# Fitting a nanobody to an SH3 domain-containing protein

How do you get a protein to grip a sheet where charged, aromatic and greasy side chains lie next to one another? Every polar group you cover gives up water and needs a new partner, while every nonpolar patch needs a close fit. That is the problem posed by our target, an SH3 domain-containing protein from Cyanophyceae.

Here is the target: MIKQFLITATGFATLLSTIAPVLAIAPGTDQLVACGRFAANKYKVPESAIKASVGNRTNNGYYIDWNVQRYGSSGYCFVTNNVKVSQFVVERGPKPNQTNPVVGPNEKVFYGLPGYGDVVVNRGQGAIGNKQYFLVRKVSNNATYKWYARCANNSDQVYDHNGKYVGYDNRMSVMFPYVCQVSPLKPKPSQKPQPR

And here is the starting nanobody: QVQLVESGGGLVQAGGSLRLSCAASGFTFSIPLMAWYRQAPGKEREWVAAIRVGDGSTRYADSVKGRFTISRDNAKNTVYLQMNSLKPEDTAVYYCNVQVNVEPGDTEDYWGQGTQVTVSA

Predicted structure:
Amino acid sequence: MIKQFLITATGFATLLSTIAPVLAIAPGTDQLVACGRFAANKYKVPESAIKASVGNRTNNGYYIDWNVQRYGSSGYCFVTNNVKVSQFVVERGPKPNQTNPVVGPNEKVFYGLPGYGDVVVNRGQGAIGNKQYFLVRKVSNNATYKWYARCANNSDQVYDHNGKYVGYDNRMSVMFPYVCQVSPLKPKPSQKPQPR
Amino acid sequence: QVQLVESGGGLVQAGGSLRLSCAASGFTFSIPLMAWYRQAPGKEREWVAAIRVGDGSTRYADSVKGRFTISRDNAKNTVYLQMNSLKPEDTAVYYCNVQVNVEPGDTEDYWGQGTQVTVSA
Repeated sequence: MIKQFLITATGFATLLSTIAPVLAIAPGTDQLVACGRFAANKYKVPESAIKASVGNRTNNGYYIDWNVQRYGSSGYCFVTNNVKVSQFVVERGPKPNQTNPVVGPNEKVFYGLPGYGDVVVNRGQGAIGNKQYFLVRKVSNNATYKWYARCANNSDQVYDHNGKYVGYDNRMSVMFPYVCQVSPLKPKPSQKPQPR
Repeated sequence: QVQLVESGGGLVQAGGSLRLSCAASGFTFSIPLMAWYRQAPGKEREWVAAIRVGDGSTRYADSVKGRFTISRDNAKNTVYLQMNSLKPEDTAVYYCNVQVNVEPGDTEDYWGQGTQVTVSA
């Protein structure tokens, strides 16, 4: 093994106990660029809005970490040795087709509902008897469904547009506190695109 | 169809520990990611931790770093969340999440039913 010190302010300071030849490029640089571009295209943002870093290497390619600060989204790519993005996985935050929709008064976004994806819930639909009505609008296609809840303290009594009890599924009951509580409406969140 | 069943929740005093499990069944597609989320009363569901199936690497929300550990047993198709030094603000329903590759560059989420964790002062 040839030990050589690397020149100047490169990233070799952490490994300077060994002498290695100067490398023309760091391993995984092509994969890092490919992942950053892929993420930018998916989120419809400039490449400069993506922070990416090289993660673990395997025999078949590299894990590349990415972050889209504008949406609070992060995840990884798996990029092959031939520089093909074979996986793109969102670990945290909204997916590309789930970025913040514009919401009005009495509206809130809920993410990842089974069979619905991301939805906008509108709680201003009034009540009839013990049924508190609300709208569920799919972000993906704007399809809108009228659901209701039976508002009881700490209840999961959420019913879909066919009157089917769906609150047994905690992923569906996530909206129960919002639709049943007299919570102050938050001002419309800042939906302005952040500087890129 | 895919099923995810959480267990291990309960009531514990502050400073205590719990270990959550999520048994996964019915998966026929590759699973790149398994994760835990939580939802406290009156709050939005929040991400807690994730583990990449392909290389075993882990990620944590800042609020749980150093206290929680996510792990996986491939042989049992099970993901765990070891929760130590529990605080009252950790009180929530904890949900298991699995992502499945459905197309290049796209995944579908599967969720468990949730397990209640209550941390008393």

All the structures and binding effects I describe come from computation, not from laboratory measurement. Residues are numbered sequentially along each chain, without an antibody numbering scheme. I mark the target's residues as such, and all others are the binder's.

At the start, P32 and L33 in CDR1, the first binding loop, rest on target V89. In CDR2, R52 and R59 face acidic side chains, and D55 meets target N56 and Y63. In CDR3, Q99 reaches the backbone of target V90, and D109 pairs with target K95. We compare each mutant with the best design so far, which I call the reference.

## The loops around target Y63 and V89

Provided G54V+D106V is present, the binder's hold on the target is predicted to loosen sharply. In CDR2, valine only grazes target Y63, as glycine does, and in CDR3, position 106 loses its faint touch on target F88. The binder shifts, D55 leaves target Y63, and R59 trades target D65 for E91. Perhaps the loop needs glycine's flexibility, but we cannot separate the two edits. We keep neither.

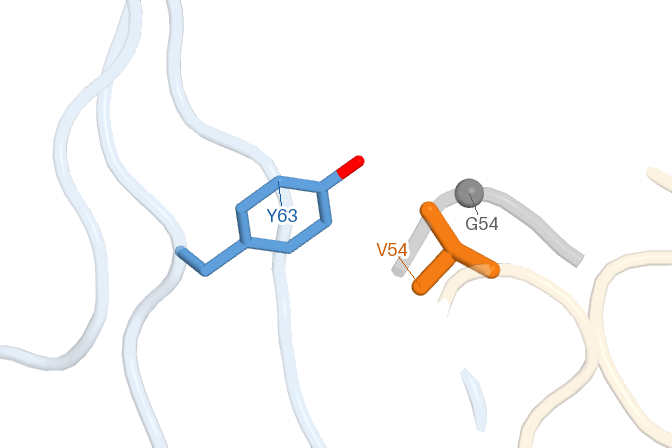
G54V beside target Y63, with the old side chain in gray, the new one in orange and target residues in blue. These views use one predicted model apiece and draw its polar contacts as dashes; the description keeps to bonds found in a majority of the models.

It would seem that Q99N+E108G, both in CDR3, leaves predicted affinity lower. Asparagine is a carbon shorter than glutamine and no longer hydrogen bonds to the backbone of target V90. Position 108 gives up only a glancing contact with target K95, but the pose moves and T107 loses a hydrogen bond to that lysine.

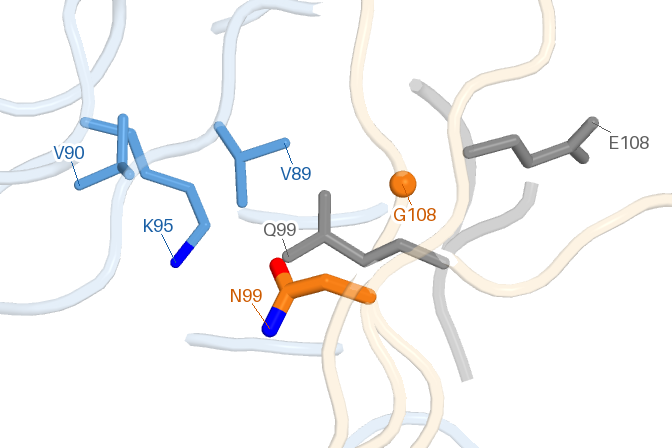
Q99N+E108G with target V89, V90 and K95.

The computed effect of L33S+T107S on binding, judged against the reference, is a reduction. Serine is too small to cover target V89 and E91 as L33 does, and S107 lacks threonine's hydrogen bonding to target K95. P104 settles against target F38 and V85, apparently without making up the difference.

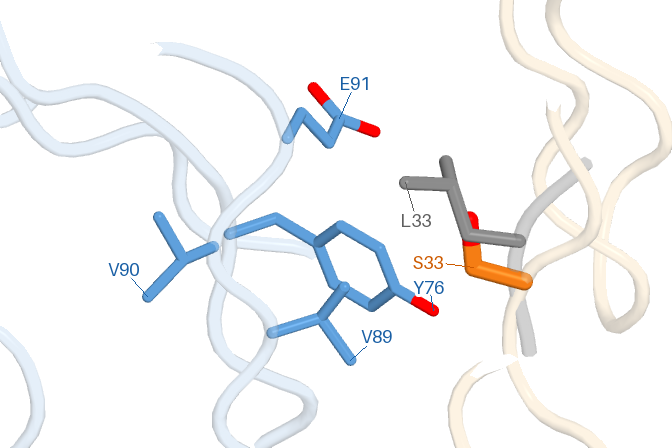
L33S among target Y76, V89, V90 and E91.

When R52I+G54R is applied, the modelled interaction should weaken. R52 forms salt bridges with target D65 and E91 and lies against target Y76, whereas isoleucine simply rests on target E91. The new arginine leans on target Y63 without taking over those charge pairs, and in the shifted pose D55 loses its hydrogen bond to target N56.

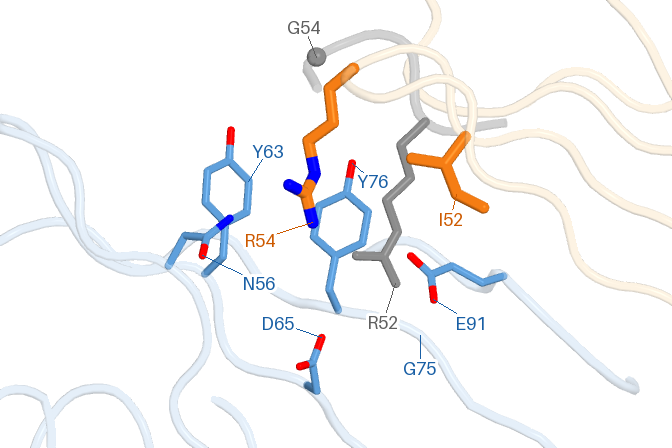
R52I+G54R with target N56, Y63, D65, Y76 and E91.

## CDR1 and the rim of CDR3

Provided L33E+S57G is present, the binder's grip is expected to hold. Glutamate preserves leucine's packing and adds a hydrogen bond to target Y76, but brings its negative charge close to target E91, so gain and cost may cancel. In CDR2, position 57 loses only a light touch on target N56. The pose shifts, and R52 parts from target D65. With no advantage, the mutant is set aside.

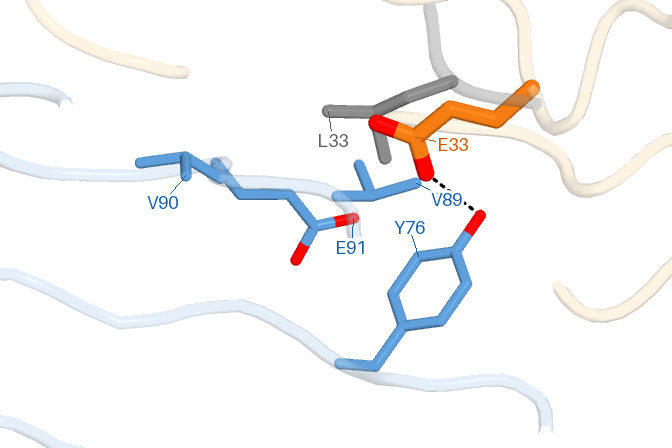
L33E facing target Y76, V89 and E91.

It would seem that D106E+E108V leaves computed affinity where it was. Both positions are peripheral: 106 goes from brushing target F88 to brushing target K42, and 108 drifts from target K95. G105 gains a backbone hydrogen bond with target S86, to no evident benefit, and the starting design remains our reference.

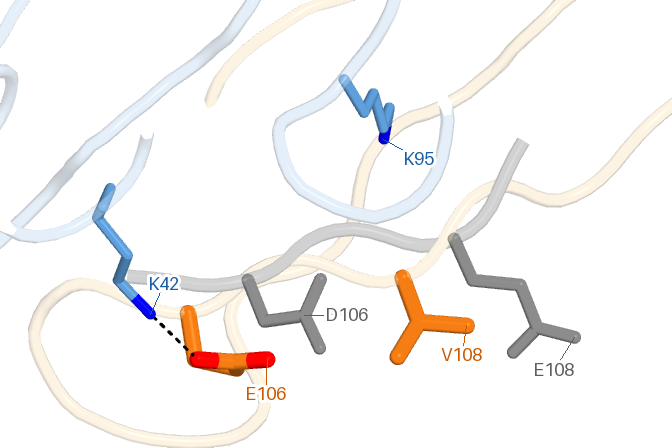
D106E+E108V with target K42 and K95.

Judged against that reference, the predicted effect of P32Q+E108D is a reduction in binding. Glutamine keeps the backbone hydrogen bond to target Y76 and adds a hydrogen bond to target Q87, but abandons proline's packing on target V89. D108 has no lasting partner. An exposed hydrogen bond competes with water, so it may be poor payment for a nonpolar contact.

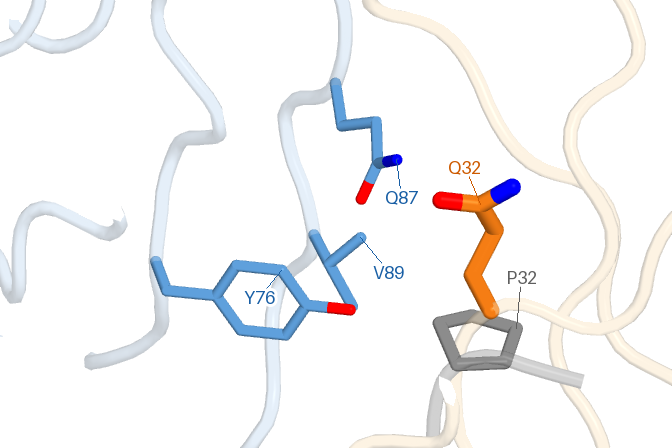
P32Q near target Y76, Q87 and V89.

When P32V+L33N is applied, contact with the target is expected to strengthen. V32 sits against target Q87 and gives up the backbone bond to target Y76. N33 now hydrogen bonds to that tyrosine, while lying against it and target V89. The neighbours may be dividing the work well, though neither earns the credit alone. Elsewhere, framework Y37 replaces W47 in bonding to the backbone of target E91, and R52 loses its salt bridge to that glutamate. This mutant becomes the reference, and both edits carry forward.

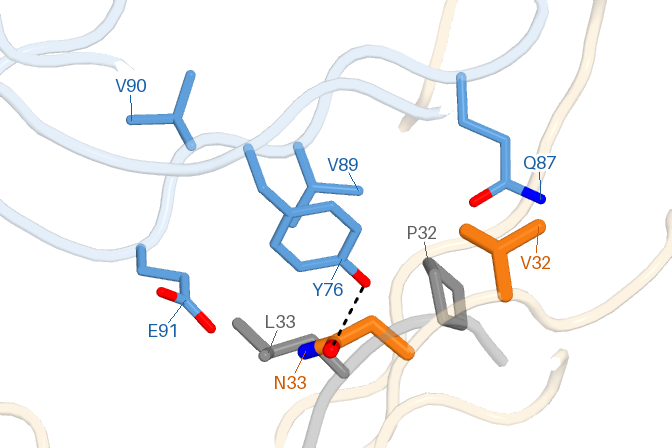
P32V+L33N with target Y76, Q87, V89 and E91.

## CDR2 and the tip of CDR3

Provided R52V+R59Y is present, the modelled hold will loosen greatly. In the reference, both arginines pair with target D65, R59 also pairs with target E91, and R52 lies against target Y63 and Y76. The mutant cannot be placed reliably, so its contacts are unknown. Removing both charge and reach from this acidic, aromatic patch is a plausible cause.

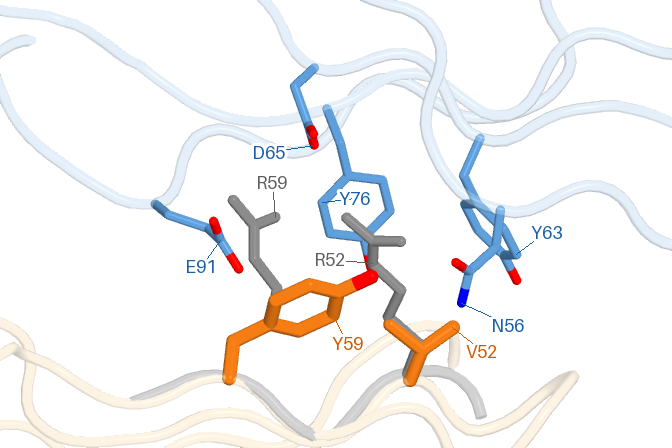
R52V+R59Y laid onto the reference pose, with target Y63, D65, Y76 and E91.

It would seem that N33D+G105A leaves predicted affinity much lower. D33 still bonds to target Y76, but loses asparagine's packing. A105 loses glycine's backbone hydrogen bond with target S86, and as the binder moves, T107 lets go of the backbone of target F88. We might blame the new charge, yet glutamate at 33 is tolerated in an earlier mutant, so the disturbed CDR3 is at least as good a suspect.

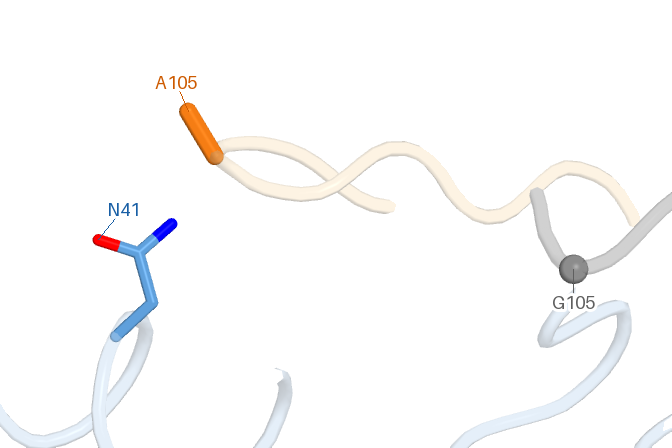
G105A near target N41, with the reference binder laid onto the new pose.

The expected effect of S57L+V100T on binding is neutral. Leucine skims target N56 just as serine does, and position 100 in CDR3 has no steady partner in either form. R52 again loses its salt bridge to target D65 at no apparent cost. The reference stands.

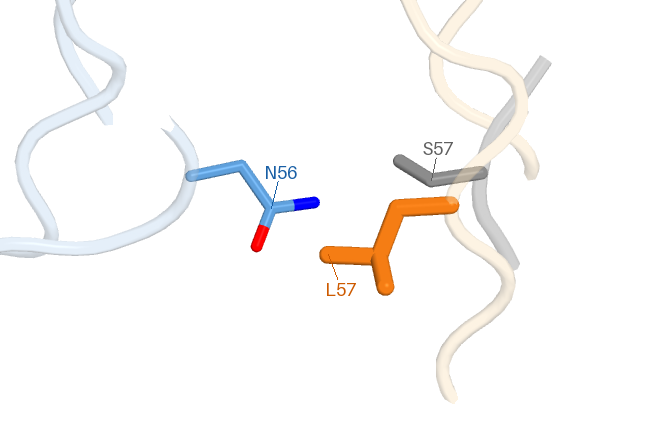
S57L beside target N56.

When D55W+T107I is applied, predicted binding should weaken severely. The edits remove the side chains that hydrogen bond to target N56 and to the backbone of target F88, respectively, and put larger, greasier ones in their place. Lost bonds or crowding could be responsible, but there is no trustworthy pose to tell us.

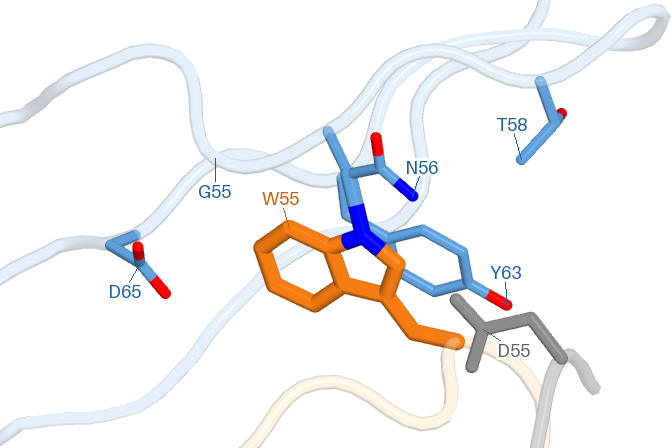
D55W with target N56, T58, Y63 and D65.

Provided G54Y+P104I is present, the hold is predicted to loosen a great deal. Tyrosine does settle against target Y63, while I104 stays marginal near target V85. But the binder shifts, taking V32 off target Q87 and N33 off target Y76. A local gain in one loop seems to come at the expense of another.

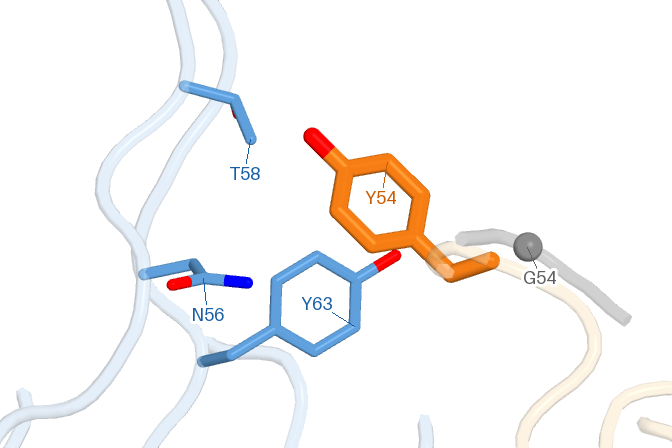
G54Y with target N56, T58 and Y63.

It would seem that Q99F+G105F leaves modelled affinity far lower. Both rings find nonpolar company, F99 at target V89 and V90, and F105 at target F38. However, the pose changes, and the hydrogen bonds to the backbone of target V90 and S86 disappear. Added bulk may keep CDR3 from lying along this strand.

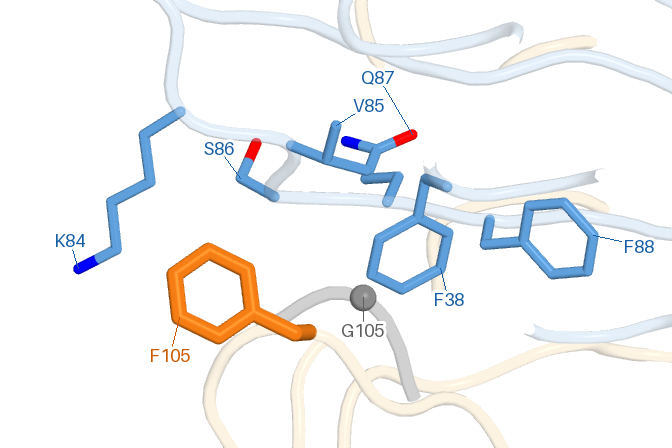
G105F beside target F38 and the stretch from K84 to F88.

The computed effect of D55G+D109S, judged against the reference, is a large reduction in binding. Glycine removes the side chain that meets target N56 and Y63, and serine cannot form D109's salt bridge with target K95. No dependable pose emerges, possibly because CDR2 and CDR3 lose anchors together.

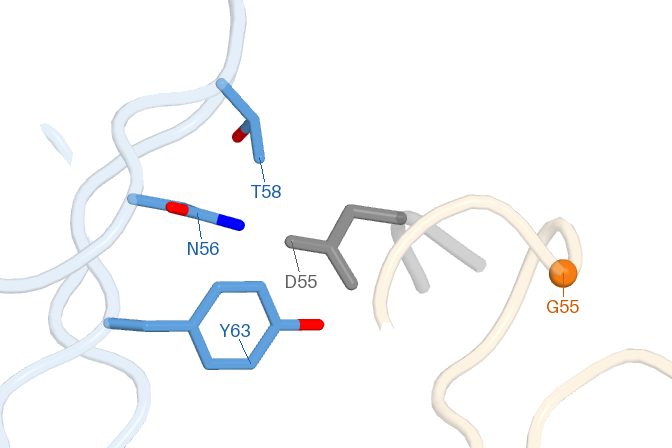
D55G laid onto the reference pose, with target N56, T58 and Y63.

## Around target Y76 and E91

When S57R+E103D is applied, binding is expected to persist about unchanged. R57 reaches target D65 and E91 and forms salt bridges, but the pose shifts and R52 loses target D65. The arginines may just be exchanging partners. In CDR3, position 103 only brushes target S86 either way. We keep the reference.

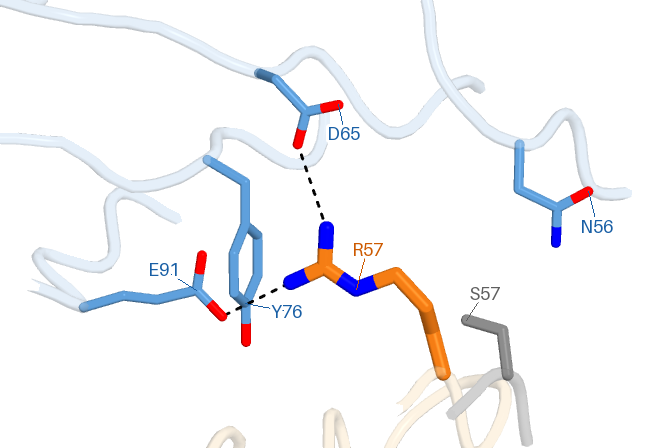
S57R with target N56, D65, Y76 and E91.

Provided N33V+D55L is present, the predicted hold will loosen markedly. Valine still lies against target Y76 and V89, and leucine against target N56 and Y63, but neither side chain can hydrogen bond. The binder moves, and R52 leaves target Y63. Covering these polar groups without partnering them is probably costly.

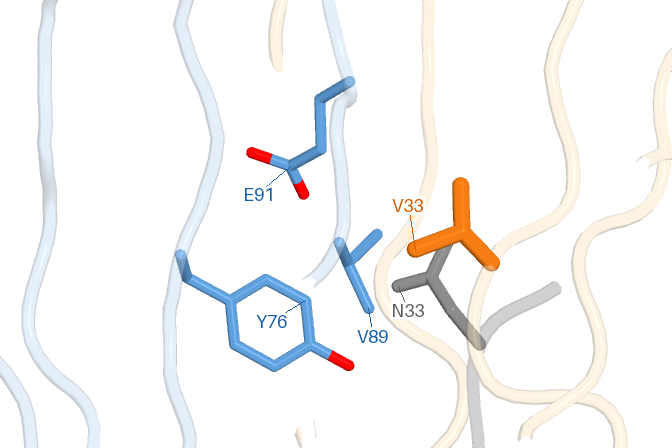
N33V facing target Y76, V89 and E91.

It would seem that A50R+Q99K leaves predicted affinity higher. In CDR2, alanine scarcely reaches target E91, whereas arginine lies along it and forms a salt bridge. K99 stays against target V89 but gives up the bond to the backbone of target V90, so that bond appears dispensable here. N33 trades its packing for a hydrogen bond to target E91. Better pairing of that glutamate is a likely explanation, though the edits are never tried apart. We keep both.

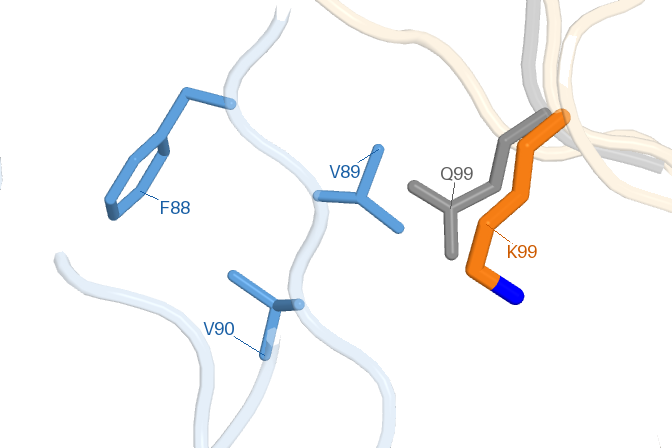
Q99K with target F88, V89 and V90.

## The interface as a whole

The best design carries P32V+L33N+A50R+Q99K and is predicted to bind far better than the start, with a confidently modelled interface.

Its sequence is: QVQLVESGGGLVQAGGSLRLSCAASGFTFSIVNMAWYRQAPGKEREWVARIRVGDGSTRYADSVKGRFTISRDNAKNTVYLQMNSLKPEDTAVYYCNVKVNVEPGDTEDYWGQGTQVTVSA

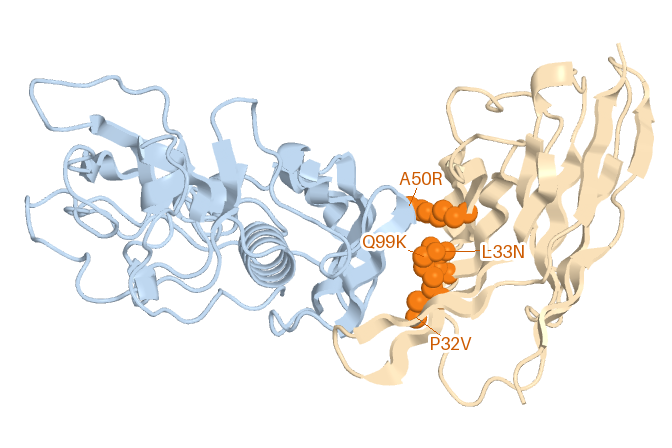
The whole final complex, with the target in pale blue, the binder in pale orange and the side chains that differ from the start as orange spheres.

So what does this target want? Because the edits come in pairs, our answer for any one position is an inference. At the acidic patch, the predictions favor long, positive side chains, with R50 facing target E91 and R59 facing target D65. They also favor keeping R52 against target Y63 and Y76, although its salt bridges seem optional. Around these, they favor short polar side chains that can hydrogen bond: N33 for target Y76 and E91, and D55 for target N56. A compact V32 rests on target Q87, while framework Y37 and W47 meet target E91 and R92.

In CDR3, the predictions favor a loop that follows the target's backbone, with N101 and G105 bonding to target S86 and T107 to target F88. The long side chain of K99 lies on target V89, and the acidic D109 answers target K95. Positions 57, 100 and 103 appear more forgiving.

What the predictions discourage is replacing the glycines at 54 and 105, stripping the arginines from CDR2, or swapping the hydrogen-bonding side chains at 33, 55 and 107 for greasy ones. On this surface, they favor giving the target's polar groups a partner over simply burying more of them.